# Nanobody substitutions against a Nocardiopsis contact-dependent growth inhibition system immunity protein

Target, the Nocardiopsis immunity protein: MSNIEEKYPTIKKLFITYLHQDWTIDGENLPDLFENLKALQGMSADLIQEINSLLSENYSNEDLDYIFFNRWLAGYEPDEDEGETWHDVLRQIRSISESYSQK

Starting nanobody, numbered sequentially: QVQLVESGGGSVQPGESLRLSCQASGRDSNLRVMAWYRQAPGKQRELVARIRRDGSTLYGDSAWGRFTISRDNTRNTVYLQMTSLNVEDTAVYYCNGRNKDPGRPHVAIFYWGRGTQVTVSS

Computed backbone of the complex, before any changes:
Amino acid sequence: MSNIEEKYPTIKKLFITYLHQDWTIDGENLPDLFENLKALQGMSADLIQEINSLLSENYSNEDLDYIFFNRWLAGYEPDEDEGETWHDVLRQIRSISESYSQK
Amino acid sequence: QVQLVESGGGSVQPGESLRLSCQASGRDSNLRVMAWYRQAPGKQRELVARIRRDGSTLYGDSAWGRFTISRDNTRNTVYLQMTSLNVEDTAVYYCNGRNKDPGRPHVAIFYWGRGTQVTVSS
Repeated sequence: MSNIEEKYPTIKKLFITYLHQDWTIDGENLPDLFENLKALQGMSADLIQEINSLLSENYSNEDLDYIFFNRWLAGYEPDEDEGETWHDVLRQIRSISESYSQK
Repeated sequence: QVQLVESGGGSVQPGESLRLSCQASGRDSNLRVMAWYRQAPGKQRELVARIRRDGSTLYGDSAWGRFTISRDNTRNTVYLQMTSLNVEDTAVYYCNGRNKDPGRPHVAIFYWGRGTQVTVSS
């Protein structure tokens, strides 16, 4: 858990730099953010690789919640009322990234 | 919209105990997650403990075995019982709360108290 910053630096940059507590200044949702921010589009290949690796690990939703919220202070959260988990959020980010990684 | 007010800080000697309180007030003040962070001089702010509305807890490394977080949802108050205090526990302790934006999915709203000083010295 404490080594996630070393293993997944692009995911860390995504949450700290773009999904921070004021993230809605750049868009209304994740697809909108990627459309509006060329930097996110440019990160797409690295995001796909890191997300695939992270999802192959045994992190629980609580492990990811601790990292993304309590360590990285993300302002983006899963929609718990709809049963969404952090894994679901990461899968969505991967799906969006796939649409940009092929130019 | 939510105000967090800490109390219970102060100066104590090593080995003594303190109990911090933080009351949330305002609209939607039954927060999904409440937490205590601390920041010592020259150090980065760190999580001490957090507690969800259902009572489930998570403790940071510095709190292990010595501190207990609890909450009273009817009073919208979170507590941190600190025992066996030592000089390394000297810090400003911040109450933190997290809620969901009622009108926007996926938007977390964070609230911070102004902090309460805890000083442990002989």

All structures and effects here were computed, and none was confirmed by experiment.

## p.Leu58Tyr + p.Arg98Tyr

The p.Leu58Tyr + p.Arg98Tyr variant looked like a large step backward in predicted binding. In the binder's CDR2, Tyr58 touched target Tyr66 as leucine had. In CDR3, Tyr98 kept arginine's contact with target Phe69 but lost its salt bridge to target Asp65. The missing charge may have mattered, although the paired substitutions could not be judged separately.

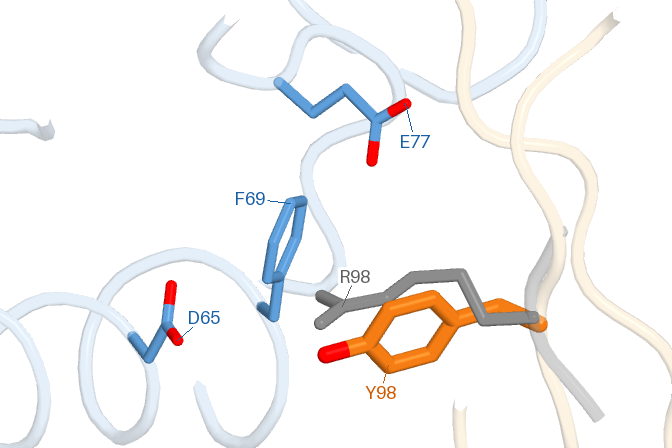
Close-up of p.Arg98Tyr, with the old side chain gray, the new one orange, and target Asp65, Phe69 and Glu77 blue. Dashes in these pictures mark polar contacts in a single prediction; only those that persist from model to model count as bonds in the text.

## p.Gly103Glu + p.Ile109Tyr

For p.Gly103Glu + p.Ile109Tyr, the predicted binding outlook was positive. Neither CDR3 position touched the target consistently, before or after. Elsewhere, binder Leu58, Pro105 and Phe110 gained contacts with target Glu62, Asp79 and Leu73, respectively. An indirect effect on loop shape was possible, but neither substitution could be credited alone. Both were carried forward.

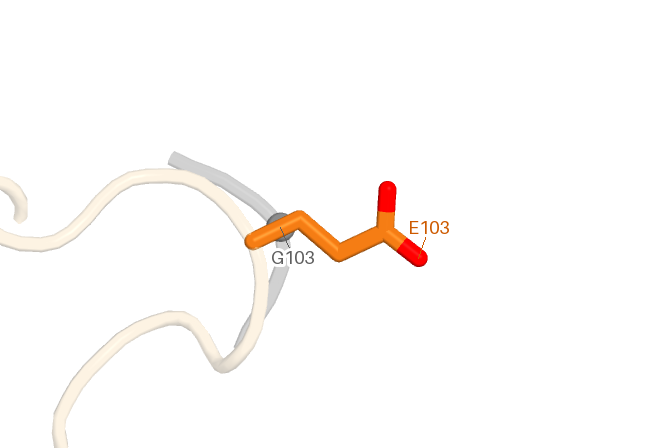
Close-up of p.Gly103Glu, with no target residue near enough to be drawn.

## p.Phe110Tyr

Given p.Phe110Tyr, the nanobody was expected to bind about as well as the best design so far. This CDR3 ring stayed against target Leu73 and Ala74, gave up target Phe69, and gained a hydrogen bond to the Ala74 backbone. The gains and losses may have cancelled, and phenylalanine was retained.

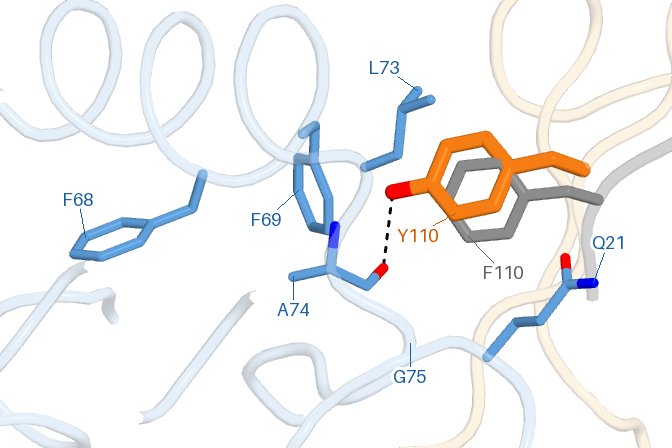
Close-up of p.Phe110Tyr among target Gln21, Phe68, Phe69, Leu73, Ala74 and Gly75.

## p.Arg52His + p.Arg98Phe

Relative to the best design so far, p.Arg52His + p.Arg98Phe greatly weakened the predicted association. Binder Arg52, in CDR2, had formed salt bridges with target Asp65 and Glu80, and binder Arg98 with target Glu77. The variant could not be placed reliably, so its contacts were unknown. Removing two positive charges from an acidic site was a plausible cause.

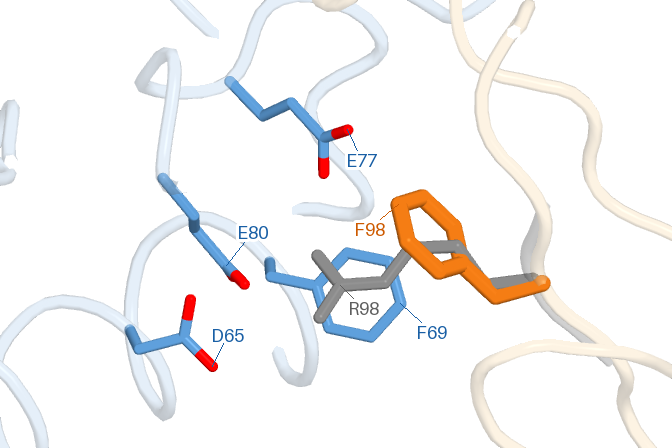
Close-up of p.Arg98Phe, laid onto the earlier design's pose, with target Asp65, Phe69, Glu77 and Glu80.

## p.Arg98Val

With p.Arg98Val alone, the nanobody was predicted to be a far poorer binder. Valine still touched target Phe69 but, being short and uncharged, could not replace the salt bridge to target Glu77. Hydrophobic contact here was apparently not enough.

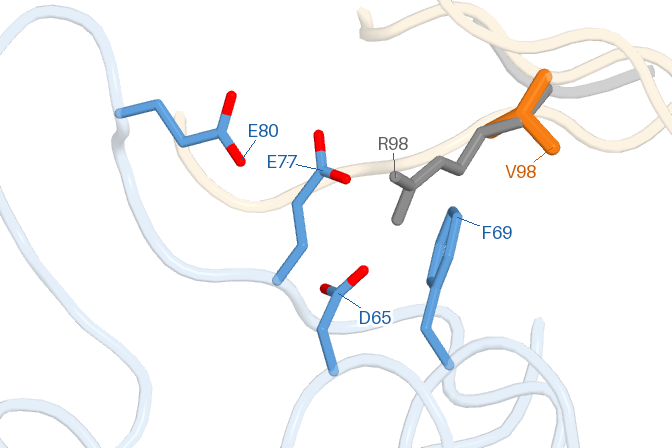
Close-up of p.Arg98Val with target Asp65, Phe69, Glu77 and Glu80.

## p.Ala108Pro

The p.Ala108Pro variant looked like a major setback for modelled binding. Binder Ala108, in CDR3, had shared a backbone-to-backbone hydrogen bond with target Gly75. Proline touched target Phe69, Gly75 and Glu77, but that bond disappeared, as did binder Phe110's contacts with target Leu73 and Ala74. Proline lacks an amide hydrogen and restricts the backbone, which probably disrupted the pairing.

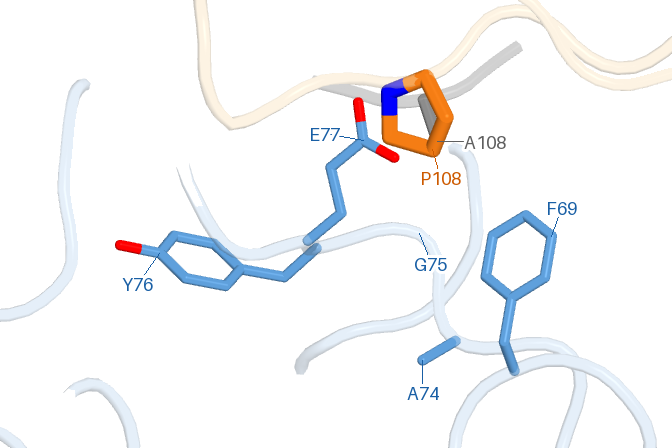
Close-up of p.Ala108Pro beside target Phe69, Ala74, Gly75, Tyr76 and Glu77.

## p.Arg98Ile

For p.Arg98Ile, the computed binding outlook was strongly negative. Like valine, isoleucine kept the contact with target Phe69 and lost the bridge to target Glu77. Binder Arg32 and Arg52 also lost their bridges to target Glu80. A larger aliphatic group seemed no substitute for arginine's charged tip.

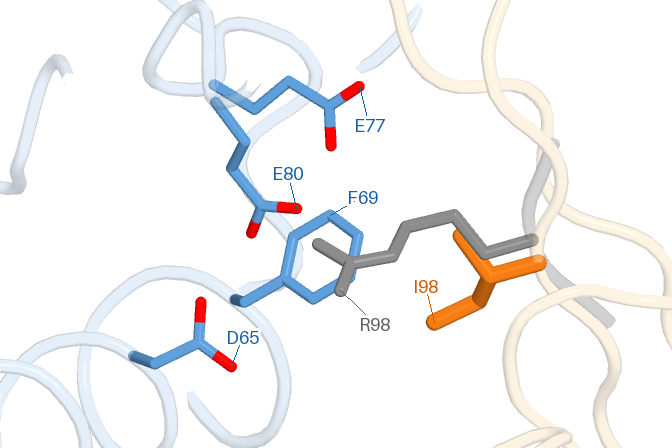
Close-up of p.Arg98Ile with target Asp65, Phe69, Glu77 and Glu80.

## p.Leu58Phe + p.Pro105Gly

Given p.Leu58Phe + p.Pro105Gly, the nanobody was expected to bind less well. Binder Phe58 kept target Tyr66 but lost leucine's contact with target Glu62. In CDR3, proline had rested against target Asp79, whereas glycine only grazed target residues 77 to 79. Either poorer packing or a more flexible loop could have been responsible.

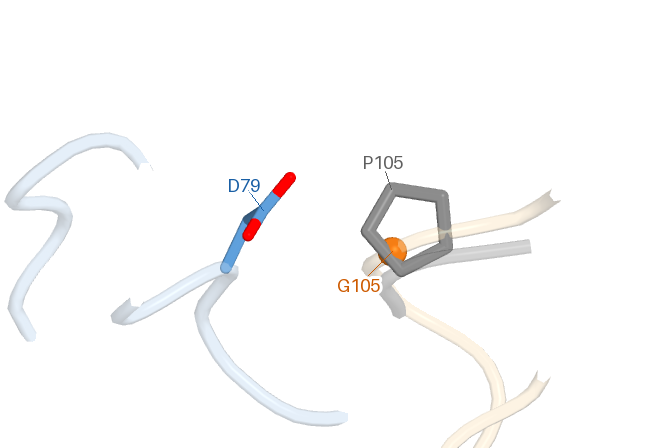
Close-up of p.Pro105Gly with target Asp79.

## p.Arg32Asn + p.Lys100Asn

Relative to the best design so far, p.Arg32Asn + p.Lys100Asn weakened the predicted association. Binder Arg32, in CDR1, had formed salt bridges with target Glu77 and Glu80, and binder Lys100, in CDR3, with target Asp79 and Asp81. Asn32 made no lasting contact, and Asn100 merely brushed target Glu77. Short, neutral amides seemed ill suited to this acidic loop, though their separate costs were unknown.

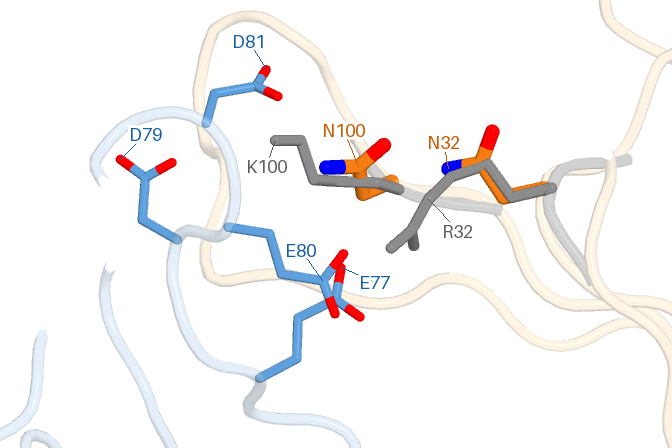
Close-up of p.Arg32Asn + p.Lys100Asn with target Glu77, Asp79, Glu80 and Asp81.

## p.Arg98Tyr

With p.Arg98Tyr on its own, the nanobody was predicted to bind much more poorly. Tyrosine touched target Phe69 and Glu77 and even hydrogen-bonded to the latter, but this neutral bond apparently could not match arginine's salt bridge. The substitution was thus costly even without the change at binder position 58.

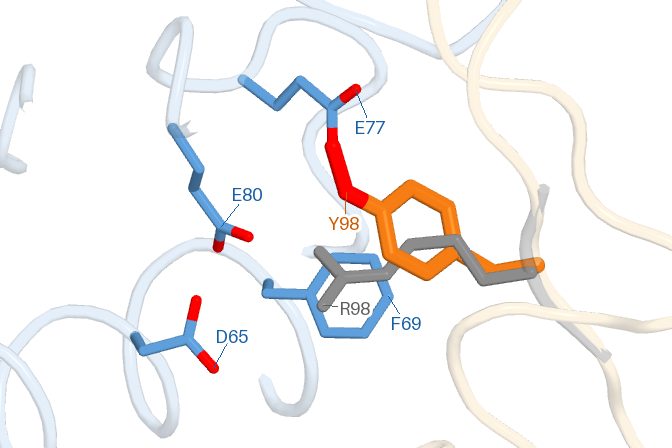
Close-up of p.Arg98Tyr with target Asp65, Phe69, Glu77 and Glu80.

## p.Ala108Thr

The p.Ala108Thr variant looked like an improvement in predicted binding. Unlike proline, threonine preserved the backbone bond with target Gly75. It also touched target Phe69 and hydrogen-bonded to target Glu77, suggesting that a small side chain with both a methyl and a hydroxyl suited this spot. Nearby, binder Arg98 gained a hydrogen bond to the target's Phe69 backbone. Thr108 joined the best design so far.

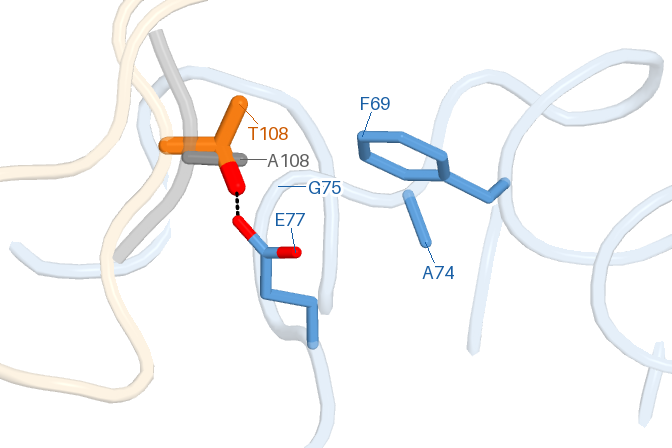
Close-up of p.Ala108Thr beside target Phe69, Ala74, Gly75 and Glu77.

## p.His106Tyr

For p.His106Tyr, the predicted binding outlook was neutral. This CDR3 residue kept its backbone bond with target Glu77 and its contact with target Tyr76. It traded contacts with target Pro78 and Asp79, and a hydrogen bond to Glu84, for target Trp23 and Asn29 and a bond to the Glu28 backbone. The exchange appeared even, and histidine stayed.

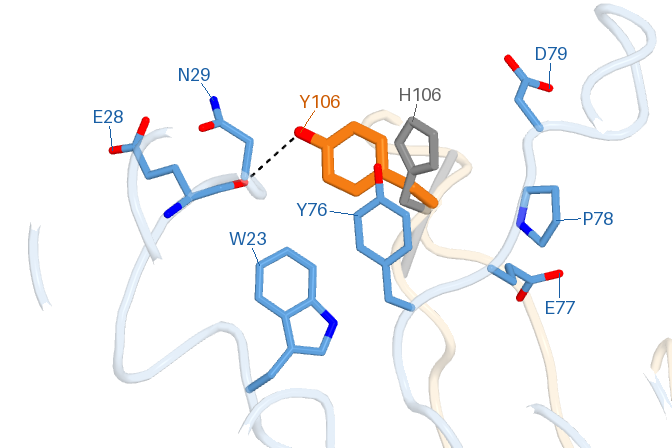
Close-up of p.His106Tyr among target Trp23, Glu28, Asn29, Tyr76, Glu77, Pro78 and Asp79.

## p.Leu58Trp

Given p.Leu58Trp, the nanobody was expected to bind far worse. Leucine had lain against target Tyr66 and Asn70, while tryptophan touched only Tyr66. Binder Arg98 also lost its hydrogen bonds to target Asn70 and the Phe69 backbone. The bulky ring may have shifted the binder against this helix.

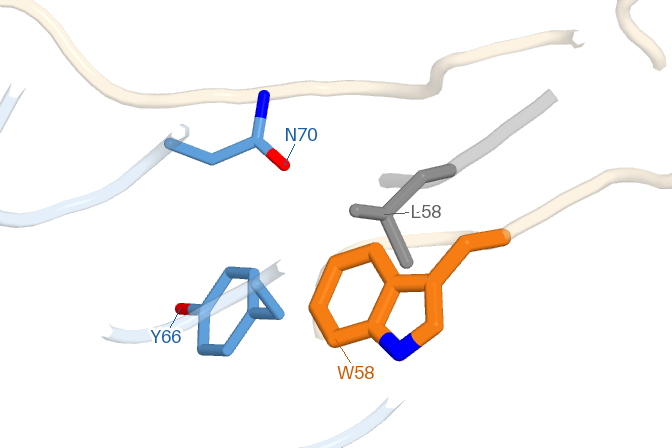
Close-up of p.Leu58Trp with target Tyr66 and Asn70.

## p.Leu58Thr

Relative to the best design so far, p.Leu58Thr sharply weakened the modelled association. The smaller, polar threonine likewise kept only target Tyr66, and binder Arg98 again lost its bond to target Asn70. Since larger and smaller residues both fared badly, leucine's particular shape probably mattered.

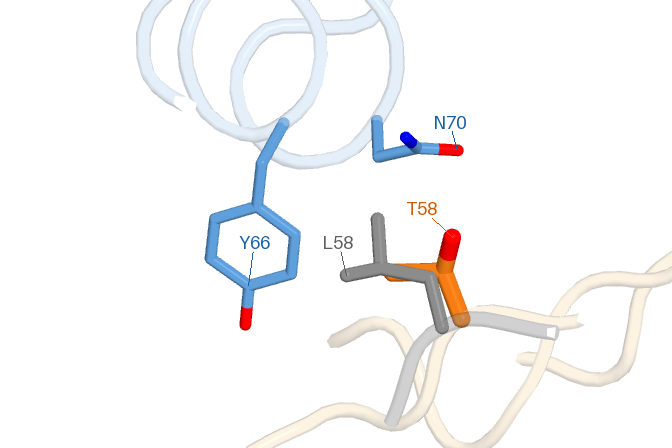
Close-up of p.Leu58Thr with target Tyr66 and Asn70.

## p.Arg32Phe

With p.Arg32Phe, the nanobody was predicted to be a poorer binder. Arginine's salt bridge to target Glu77 vanished, and phenylalanine found no stable partner. Binder Lys100 gained a bridge to target Glu80, apparently without making up the loss. Like the earlier variant containing Asn32, this suggested a need for positive charge here.

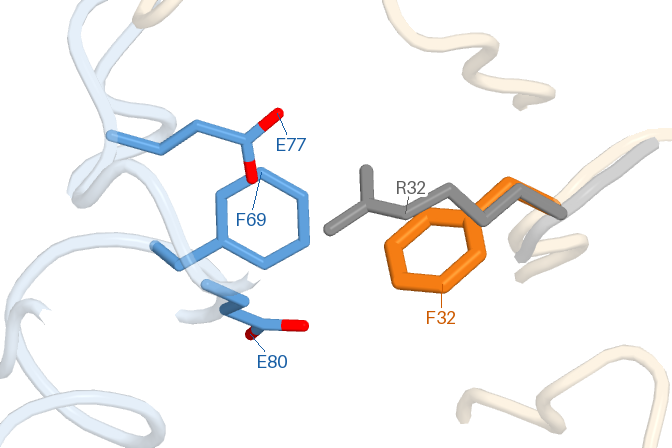
Close-up of p.Arg32Phe with target Phe69, Glu77 and Glu80.

## p.Arg32Phe + p.Pro105Lys

The p.Arg32Phe + p.Pro105Lys variant looked like a step backward in predicted binding. Binder Phe32 again lacked the bridge to target Glu77. Binder Lys105 only skimmed target Asp79, where proline had rested, and formed no salt bridge despite its charge. It did not rescue p.Arg32Phe, though its own effect remained uncertain.

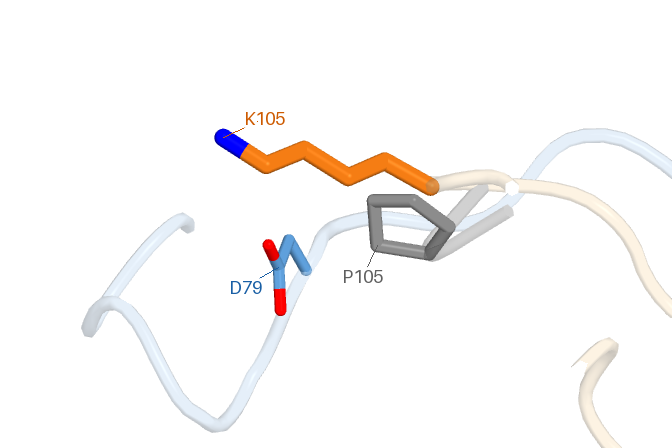
Close-up of p.Pro105Lys with target Asp79.

## The resulting design

The best design overall carried p.Gly103Glu + p.Ala108Thr + p.Ile109Tyr. It had a confidently modelled interface and was predicted to bind far better than the starting nanobody.

Its sequence: QVQLVESGGGSVQPGESLRLSCQASGRDSNLRVMAWYRQAPGKQRELVARIRRDGSTLYGDSAWGRFTISRDNTRNTVYLQMTSLNVEDTAVYYCNGRNKDPERPHVTYFYWGRGTQVTVSS

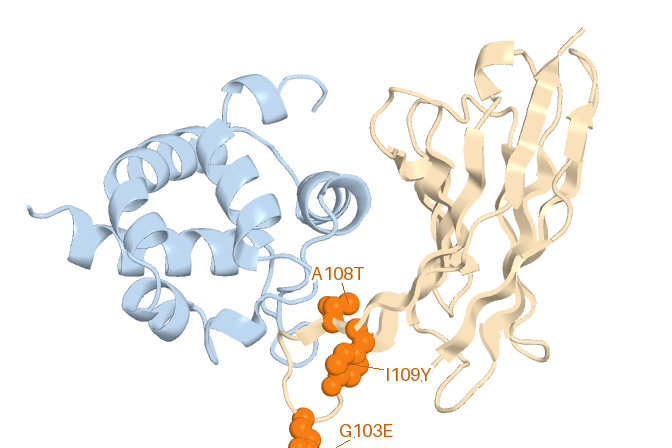
The whole final complex, with the target pale blue, the binder pale orange, and the side chains that differ from the start as orange spheres.

## What this target wants from a binder

The predictions favored positive charge facing the acidic site, with binder Arg32 paired with target Glu77 and binder Arg52 with target Glu62, though Arg52 was never tested alone. Binder Arg98 outperformed every replacement tried. Its partners varied between models, and it ended up hydrogen-bonded to target Asn70 and the Phe69 backbone, so reach and hydrogen bonding may have counted alongside charge.

They also favored CDR3 backbone pairing, from binder positions 106 and 108 to target Glu77 and Gly75, with a small, hydroxyl-bearing threonine at 108. Binder positions 106 and 110 each accepted tyrosine in place of the original ring, while leucine was preferred at 58, against target Tyr66 and Asn70. Binder Glu103 and Tyr109 helped as a pair, without lasting contacts of their own.

In the binder, the predictions argued against neutral replacements for Arg32 or Arg98, proline at 108, and bulky aromatics or threonine at 58.